The starting design was a 112-residue nanobody (VHH) that found no well-defined position on its target, a bacterial DUF1902 domain-containing protein. Every structure and binding outcome described here was predicted from a modelled interface, and none was measured.

Target sequence: MPNLLFVRAEWDAEAGVWVATSDDVPGLATEAETMEALSAKLDEMIPELLDANGYPDGSEVSFELLARKFSVAHRRTPA

Starting nanobody: EVQLVESGGGLVQAGGSLRLSCVASGITLDSQWSAWYRQPPGNERDWVATIGKAHKYYADSVKGRFTVSRDNAKNTLYLQMNSLEPEDTATYYCWDHPSKIWGQGTLVTVSS

Predicted complex (target, then binder):
């Protein structure tokens, strides 16, 4: 198991949620409306998915959450 | 109290289809993360599919053949398995993240 797990969060504008996935944690696919909620969810889910996949229990696991959001900022429109 | 009960397994020939069900009691599956795993005989438990609030995710080995779905009115998680192969032979388990429990499993045997 790697010492550092990478988790990617992508903004889904159609669904209005952040979607978290990871190539390092099999089965990790979750969403939340805010990054704070997503991070709290990942703190609980990652250990549980590792346990479900038979990784040694009792180990600390480190992960990095990298989020990306495309946005367009609008300047004031002429009347 | 909280239970997940899988059903729908059985013996099927290669190329056939089965639909697995996982009925939850004591919890609500609505808007929760739920998943299907399988354990082939003599092997480790493998991830199959996950259904969340907005999206569905599949292992590469089942993509295009399996479909996960959820019926919130029946509090039931489904796995539609098409084009079954002998390599799909396993005991299939559902998993519900918030309750942190597994079902008892349902055996799927795919013969050639």
């Amino acid at each position: 198991m790697p010492n550092l797990l990478f988790v990617r969060a992508e903004w889904d504008a159609e669904a209005g949620v952040w979607v978290a996935t990871s190539d390092d944690v099999p089965g990790l696919a979750t969403e939340a409306e805010t990054m704070e909620a997503l991070s709290a969810k990942l703190d609980e889910m990652i250990p549980e998915l590792l346990d479900a996949n038979g990784y040694p229990d009792g180990s600390e696991v480190s992960f990095e959450l990298l989020a990306r959001k495309f946005s367009v900022a609008h300047r004031r429109t002429p009347a | 109290e909280v239970q997940l009960v899988e059903s729908g397994g059985g013996l099927v020939q290669a190329g056939g289809s089965l639909r697995l069900s996982c009925v939850a009691s004591g919890i609500t599956l609505d808007s929760q993360w739920s998943a299907w795993y399988r354990q082939p005989p003599g092997n480790e438990r493998d991830w199959v599919a996950t259904i969340g609030k907005a999206h569905k995710y599949y292992a590469d080995s089942v993509k295009g053949r399996f479909t996960v779905s959820r019926d919130n009115a029946k509090n039931t998680l489904y796995l539609q398995m098409n084009s079954l192969e002998p390599e799909d032979t396993a005991t299939y388990y559902c998993w519900d993240h918030p309750s942190k429990i597994w079902g008892q499993g349902t055996l799927v045997t795919v013969s050639s």

Residues were numbered sequentially along each chain, not by an antibody scheme. Each mutant was built on, and compared with, the running best, initially the starting design.

## Gly52Asp

With Gly52Asp in CDR2, the binder was predicted to grip the target about as tightly as the running best. A carboxylate replaced a residue with no side chain, but neither version docked reliably, and the mutation was not kept.

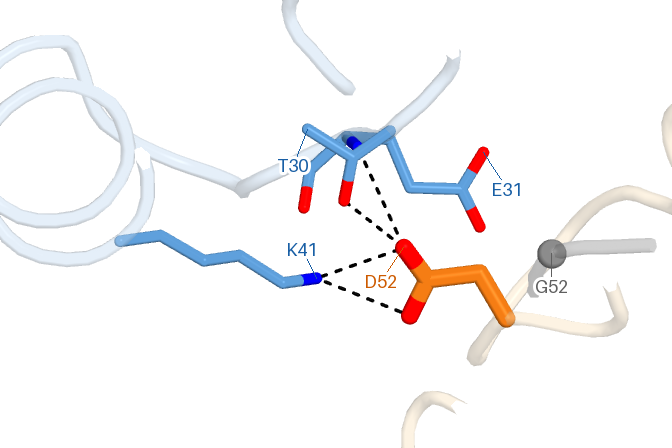
Gly52Asp beside target Thr30, Glu31 and Lys41, with the old residue gray, the new one orange and the target's residues blue. Dashes in these pictures mark polar contacts in a single prediction; the discussion ignores those that don't recur across predictions.

## Gly52Lys, His55Thr and His97Phe

Computed for Gly52Lys, His55Thr and His97Phe together was weaker binding. CDR2 gained a long cation and lost an imidazole, while CDR3 gained a phenyl ring. With no dependable pose, contacts could not explain the loss, and the set was discarded.

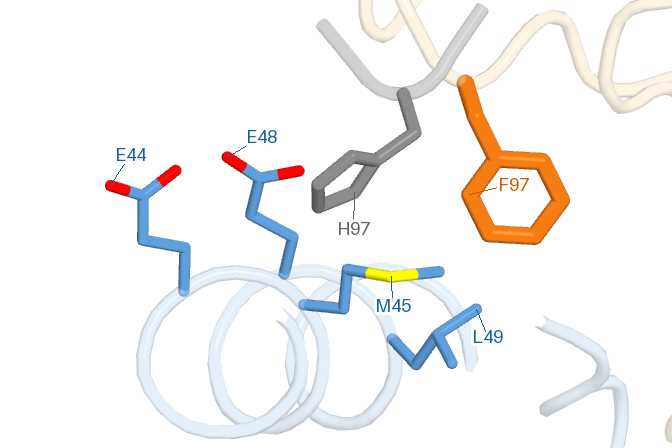
His97Phe with target Glu44, Met45, Glu48 and Leu49.

## Lys53Ser, His55Tyr and Tyr57His

The predicted affinity of the Lys53Ser, His55Tyr and Tyr57His mutant came out about even with the running best. Removing a charge and exchanging two rings in CDR2 left the placement uncertain, and the starting design stood.

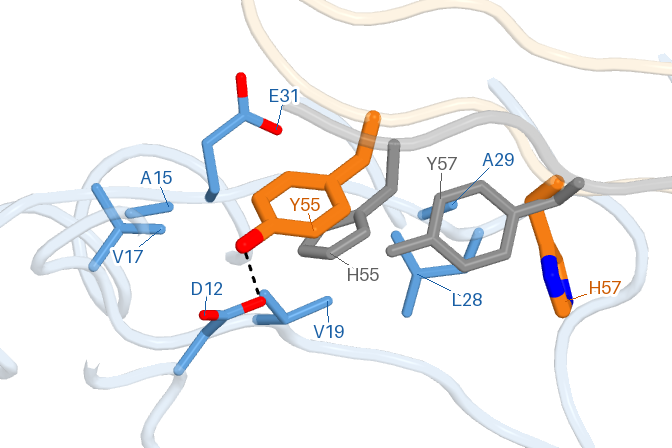
His55Tyr and Tyr57His with target Asp12, Val19, Ala29 and Glu31.

## Trp33Leu

After Trp33Leu, the binder was expected to bind much as before. Trading the CDR1 indole for a smaller aliphatic group produced no settled interface, so tryptophan stayed.

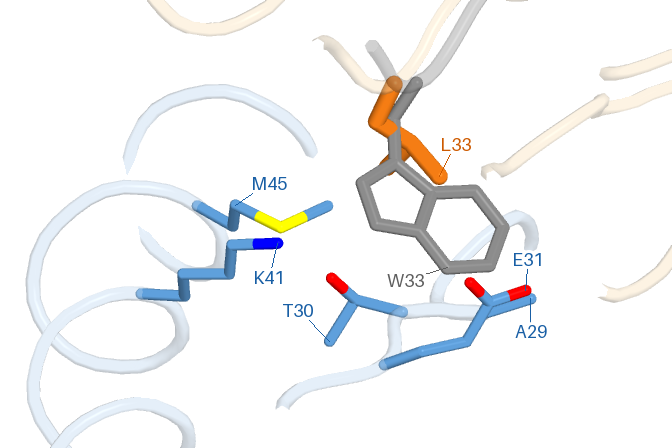
Trp33Leu with target Ala29, Thr30, Lys41 and Met45.

## Thr50Val, Tyr57Val and Lys100Arg

With Thr50Val, Tyr57Val and Lys100Arg engineered in, the binder was modelled as a looser partner. CDR2 lost two hydroxyls and an aromatic ring, while CDR3 kept its positive charge. The pose was too uncertain to reveal a cause, and none was retained.

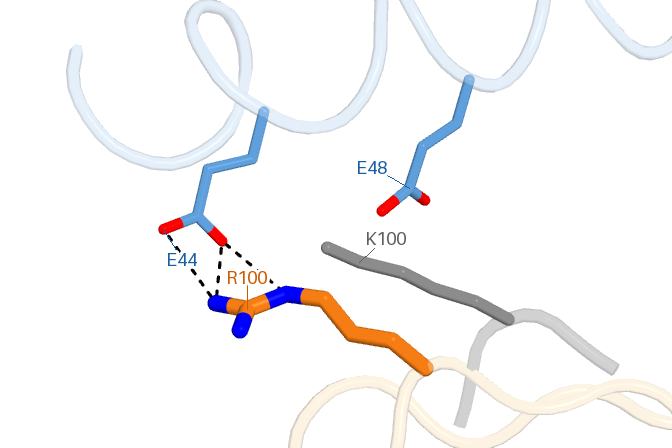
Lys100Arg with target Glu44 and Glu48.

## Ala54Met, Tyr57Gly and Lys100Asn

On introducing Ala54Met, Tyr57Gly and Lys100Asn, predicted binding stayed put. Redistributing bulk in CDR2 and removing a CDR3 charge left the docking unresolved and the running best unchanged.

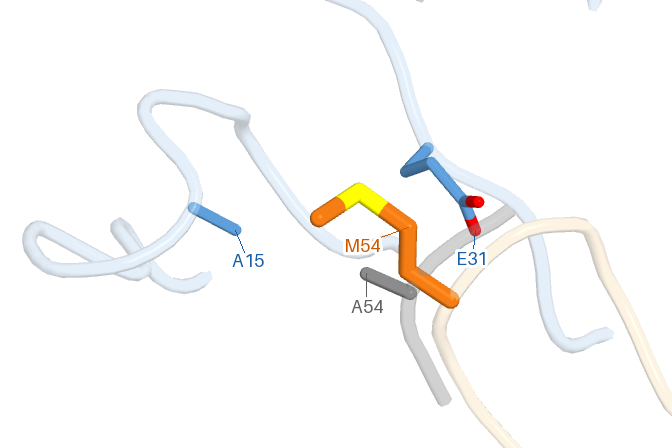
Ala54Met with target Ala15 and Glu31.

## Ala54Phe, His55Leu and Tyr57Lys

Once Ala54Phe, His55Leu and Tyr57Lys were made, the predicted grip roughly matched that of the running best. A defined pose did emerge: binder Phe54 lay against target Val17 and Glu31, Leu55 met target Ala29, and Lys57 grazed target Ser22 and Leu28. These contacts around the target's strands brought no computed advantage, and the mutant was set aside.

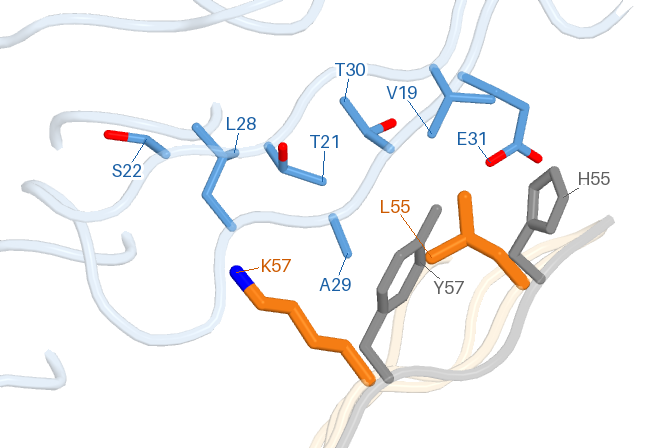
Tyr57Lys and His55Leu with target Ser22, Leu28, Ala29 and Glu31.

## Lys100Tyr

The computation for Lys100Tyr gave essentially unaltered binding. A phenol in place of the CDR3 amine did not settle the nanobody on the target, and lysine remained.

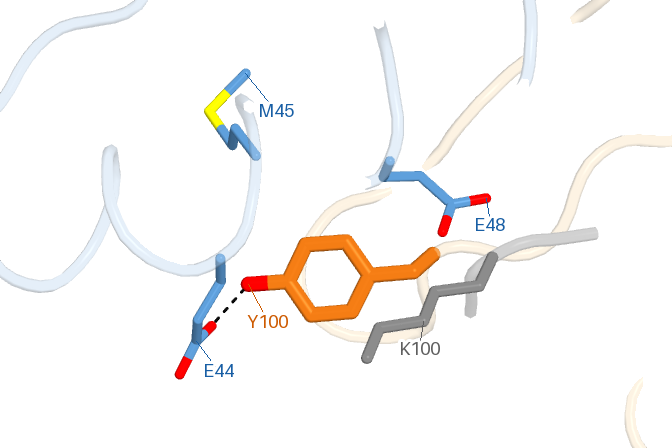
Lys100Tyr with target Glu44, Met45 and Glu48.

## Ala54Leu

Set against the running best, the modelled affinity of Ala54Leu came out about level. Extra hydrophobic bulk at this CDR2 position did not by itself define a pose and was not carried forward.

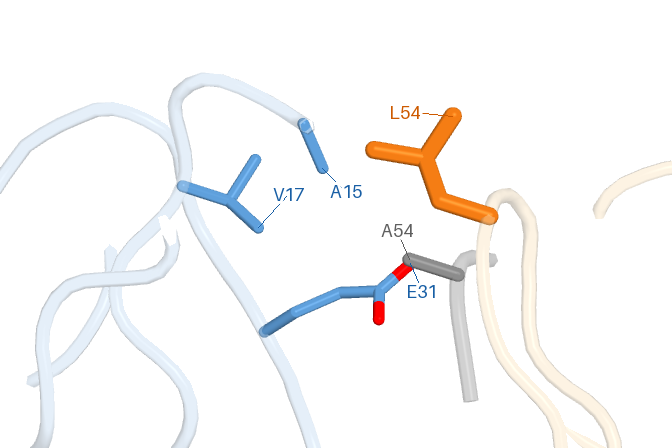
Ala54Leu with target Ala15, Val17 and Glu31.

## Trp33Tyr, Ala54His and His97Leu

After Trp33Tyr, Ala54His and His97Leu, the binder was predicted to bind more tightly, and this mutant became the running best. In place of an uncertain pose, all three CDRs now engaged the target.

Binder Tyr33 hydrogen-bonded to the backbone of target Gly27 and rested against the helical residues Met45 and Leu49. Binder His54 lay against target Ala15 and Glu31, hydrogen-bonding to the latter, while binder Leu97 met target Met45 and Glu48. Tyrosine plausibly suited its site by offering a ring to the nonpolar helix face and a hydroxyl to the neighbouring loop. Because the mutations arrived together, however, none could take the credit alone.

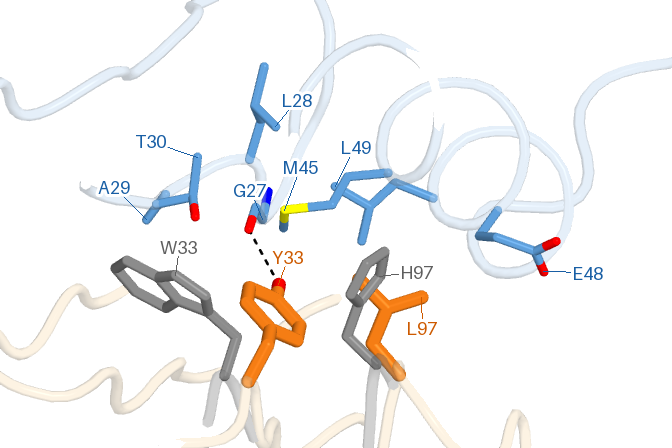
Trp33Tyr and His97Leu with target Gly27, Met45, Glu48 and Leu49.

## Tyr33Asn, Leu97Glu and Lys100Arg

Engineering in Tyr33Asn, Leu97Glu and Lys100Arg gave the target a looser predicted partner, which was not kept. Binder Asn33 exchanged tyrosine's contacts with target Gly27, Met45 and Leu49 for a hydrogen bond to Thr30. Binder Glu97 also bonded to Thr30 and formed a salt bridge with target Lys41, while Arg100 paired with target Glu44 as well as Glu48, the lysine's former partner.

Elsewhere, binder Lys53 gained polar contacts, but binder Tyr37 and His54 lost hydrogen bonds to target Asn53 and Glu31, respectively. The added salt bridges apparently did not repay the lost contacts, perhaps because charged groups are costly to remove from water.

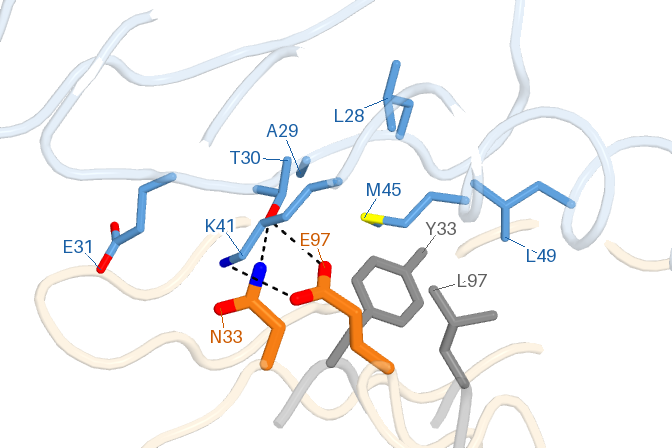
Tyr33Asn and Leu97Glu with target Thr30, Lys41, Met45 and Leu49.

## Gly52Thr

With Gly52Thr, predicted binding went up sharply. Glycine had made no lasting contact, whereas threonine sat against target Ala29 and hydrogen-bonded to Glu31. Its methyl and hydroxyl groups seemed well matched to a strand presenting a small nonpolar residue near a carboxylate, and its branching may also have steadied CDR2. The aspartate and lysine tried earlier lacked this combination, although they were tested in a different background. Thr52 joined the running best.

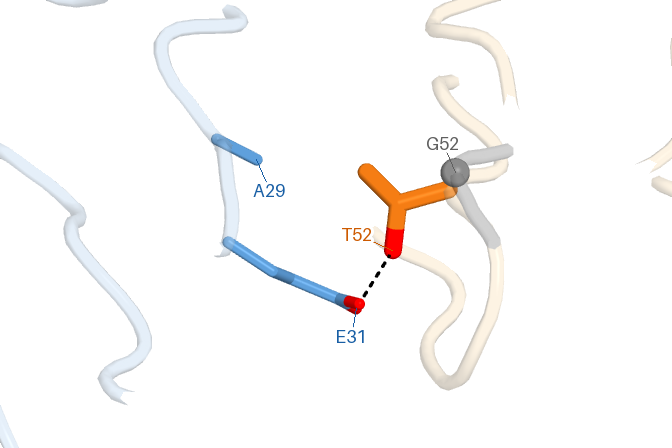
Gly52Thr with target Ala29 and Glu31.

## Tyr57Phe

Once Tyr57Phe was made, the binder was expected to hold the target about as tightly as the running best. The ring still covered target Thr21 and Ala29 and also reached Val19, while binder His55 gained contacts with target Asp12 and Glu31. The hydroxyl therefore appeared dispensable, but with no clear gain, tyrosine stayed.

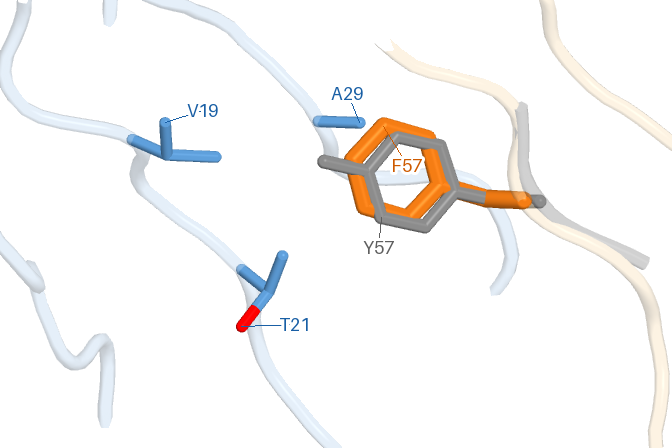
Tyr57Phe with target Val19, Thr21 and Ala29.

## Tyr33Trp, Tyr57Phe and Leu97Asn

Computed for Tyr33Trp, Tyr57Phe and Leu97Asn was far weaker binding, and the set was dropped. Binder Trp33 kept only target Met45, losing the Gly27 backbone bond and the packing against Gly27, Ala29 and Leu49. Binder Asn97 merely brushed target Met45 and Glu48, where leucine had fitted closely. Framework residues Tyr37 and Arg45 also lost contacts with target Ala52.

Binder Phe57 made the same contacts as in the single mutant, where it was tolerated. The damage therefore probably came from position 33, position 97 or both.

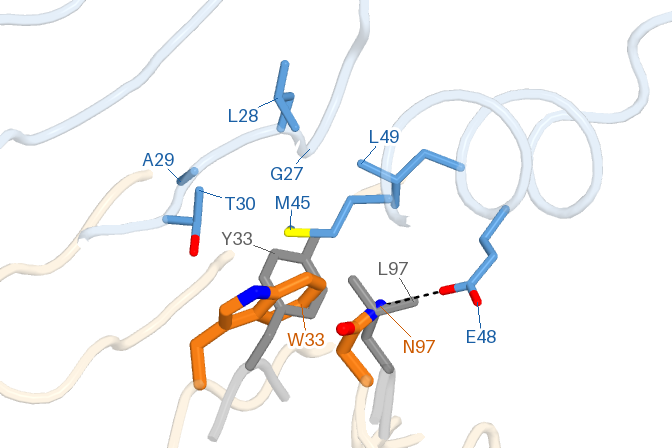
Tyr33Trp and Leu97Asn with target Gly27, Ala29, Met45, Glu48 and Leu49.

## Leu97Asp

The predicted affinity of Leu97Asp came out behind that of the running best. Aspartate gave up leucine's packing against target Met45 and Glu48 and placed a negative charge near the Glu48 carboxylate. Binder Tyr37 also lost its hydrogen bond to target Asn53. Lost nonpolar contact and charge repulsion probably both contributed, and leucine was retained.

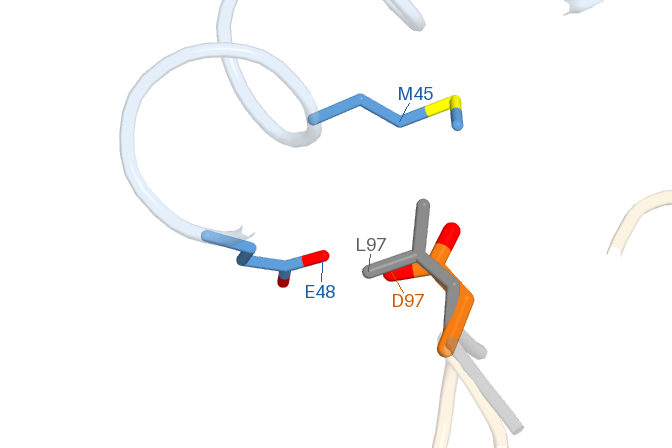
Leu97Asp with target Met45 and Glu48.

## Thr52Ser, Lys53Pro and His54Val

After Thr52Ser, Lys53Pro and His54Val, the binder was predicted to bind far more loosely. Binder Ser52 kept the hydrogen bond to target Glu31 but, lacking threonine's methyl, lost Ala29. Binder Val54 still lay against target Ala15 and Glu31, yet made neither of histidine's hydrogen bonds to Glu31. Binder Pro53, like the lysine, hardly reached Glu31, though it may have distorted the loop. The separate effects could not be resolved, and all three were rejected.

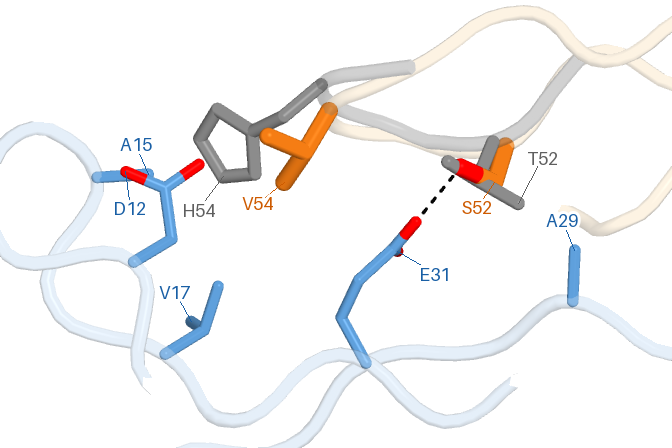
His54Val and Thr52Ser with target Ala15, Ala29 and Glu31.

## Pro98Phe

With Pro98Phe engineered into CDR3, the binder was modelled as a tighter partner. Proline had made no persistent contact, whereas the phenyl ring settled against target Met45. Binder Leu97 now also reached target Leu49, and binder Gln32 hydrogen-bonded to target Lys41. Aromatic rings pair well with methionine, so fuller coverage of the helix probably helped, as might the release of proline's backbone constraint. The mutation was kept.

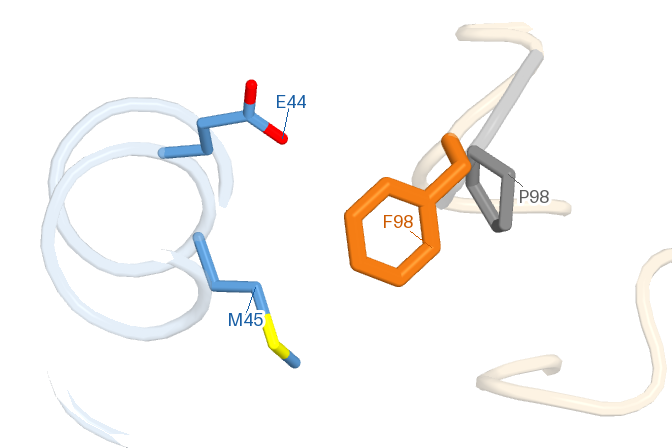
Pro98Phe with target Glu44 and Met45.

## The resulting interface

The best design overall carried Trp33Tyr, Gly52Thr, Ala54His, His97Leu and Pro98Phe. It had a confidently modelled interface and was predicted to bind far better than the starting nanobody.

Final nanobody: EVQLVESGGGLVQAGGSLRLSCVASGITLDSQYSAWYRQPPGNERDWVATITKHHKYYADSVKGRFTVSRDNAKNTLYLQMNSLEPEDTATYYCWDLFSKIWGQGTLVTVSS

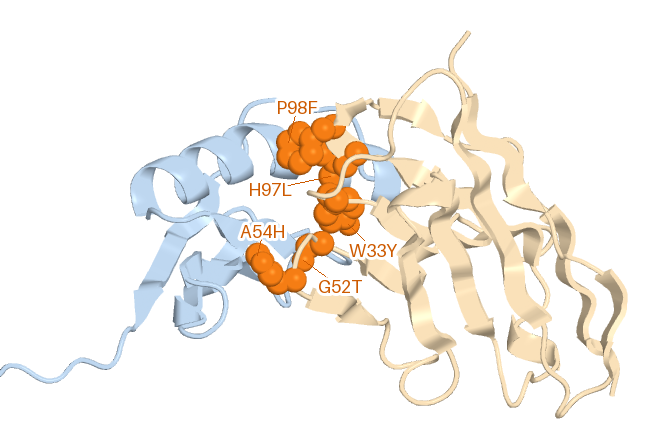
The whole final complex, with the target pale blue, the binder pale orange and the side chains that differ from the start as orange spheres.

On the target's helix, the predictions favored nonpolar coverage around Met45 and Leu49. The binder supplied this with leucine at 97, phenylalanine at 98 and a tyrosine at 33 that also bonded to the target's Gly27 backbone. Unchanged binder residues surrounded this patch: Trp95, Trp102, Tyr37 and Arg45 gathered around target Ala52, Trp47 covered target Pro26 and Gly27, and Lys100 paired with target Glu48.

On the target's strands, the predictions favored CDR2 side chains that both packed closely and hydrogen-bonded to target Glu31, namely threonine at 52 and histidine at 54. Either tyrosine or phenylalanine served at binder position 57. Single mutants gave the clearest support to Thr52, Leu97 and Phe98, while the case for Tyr33 and His54 rested on combined mutations.

The predictions disfavored aspartate at binder position 97, close to target Glu48. They also disfavored combinations that replaced Tyr33 while making position 97 polar, even with extra salt bridges, or that trimmed CDR2's contacts with target Ala29 and Glu31 while placing a proline in that loop.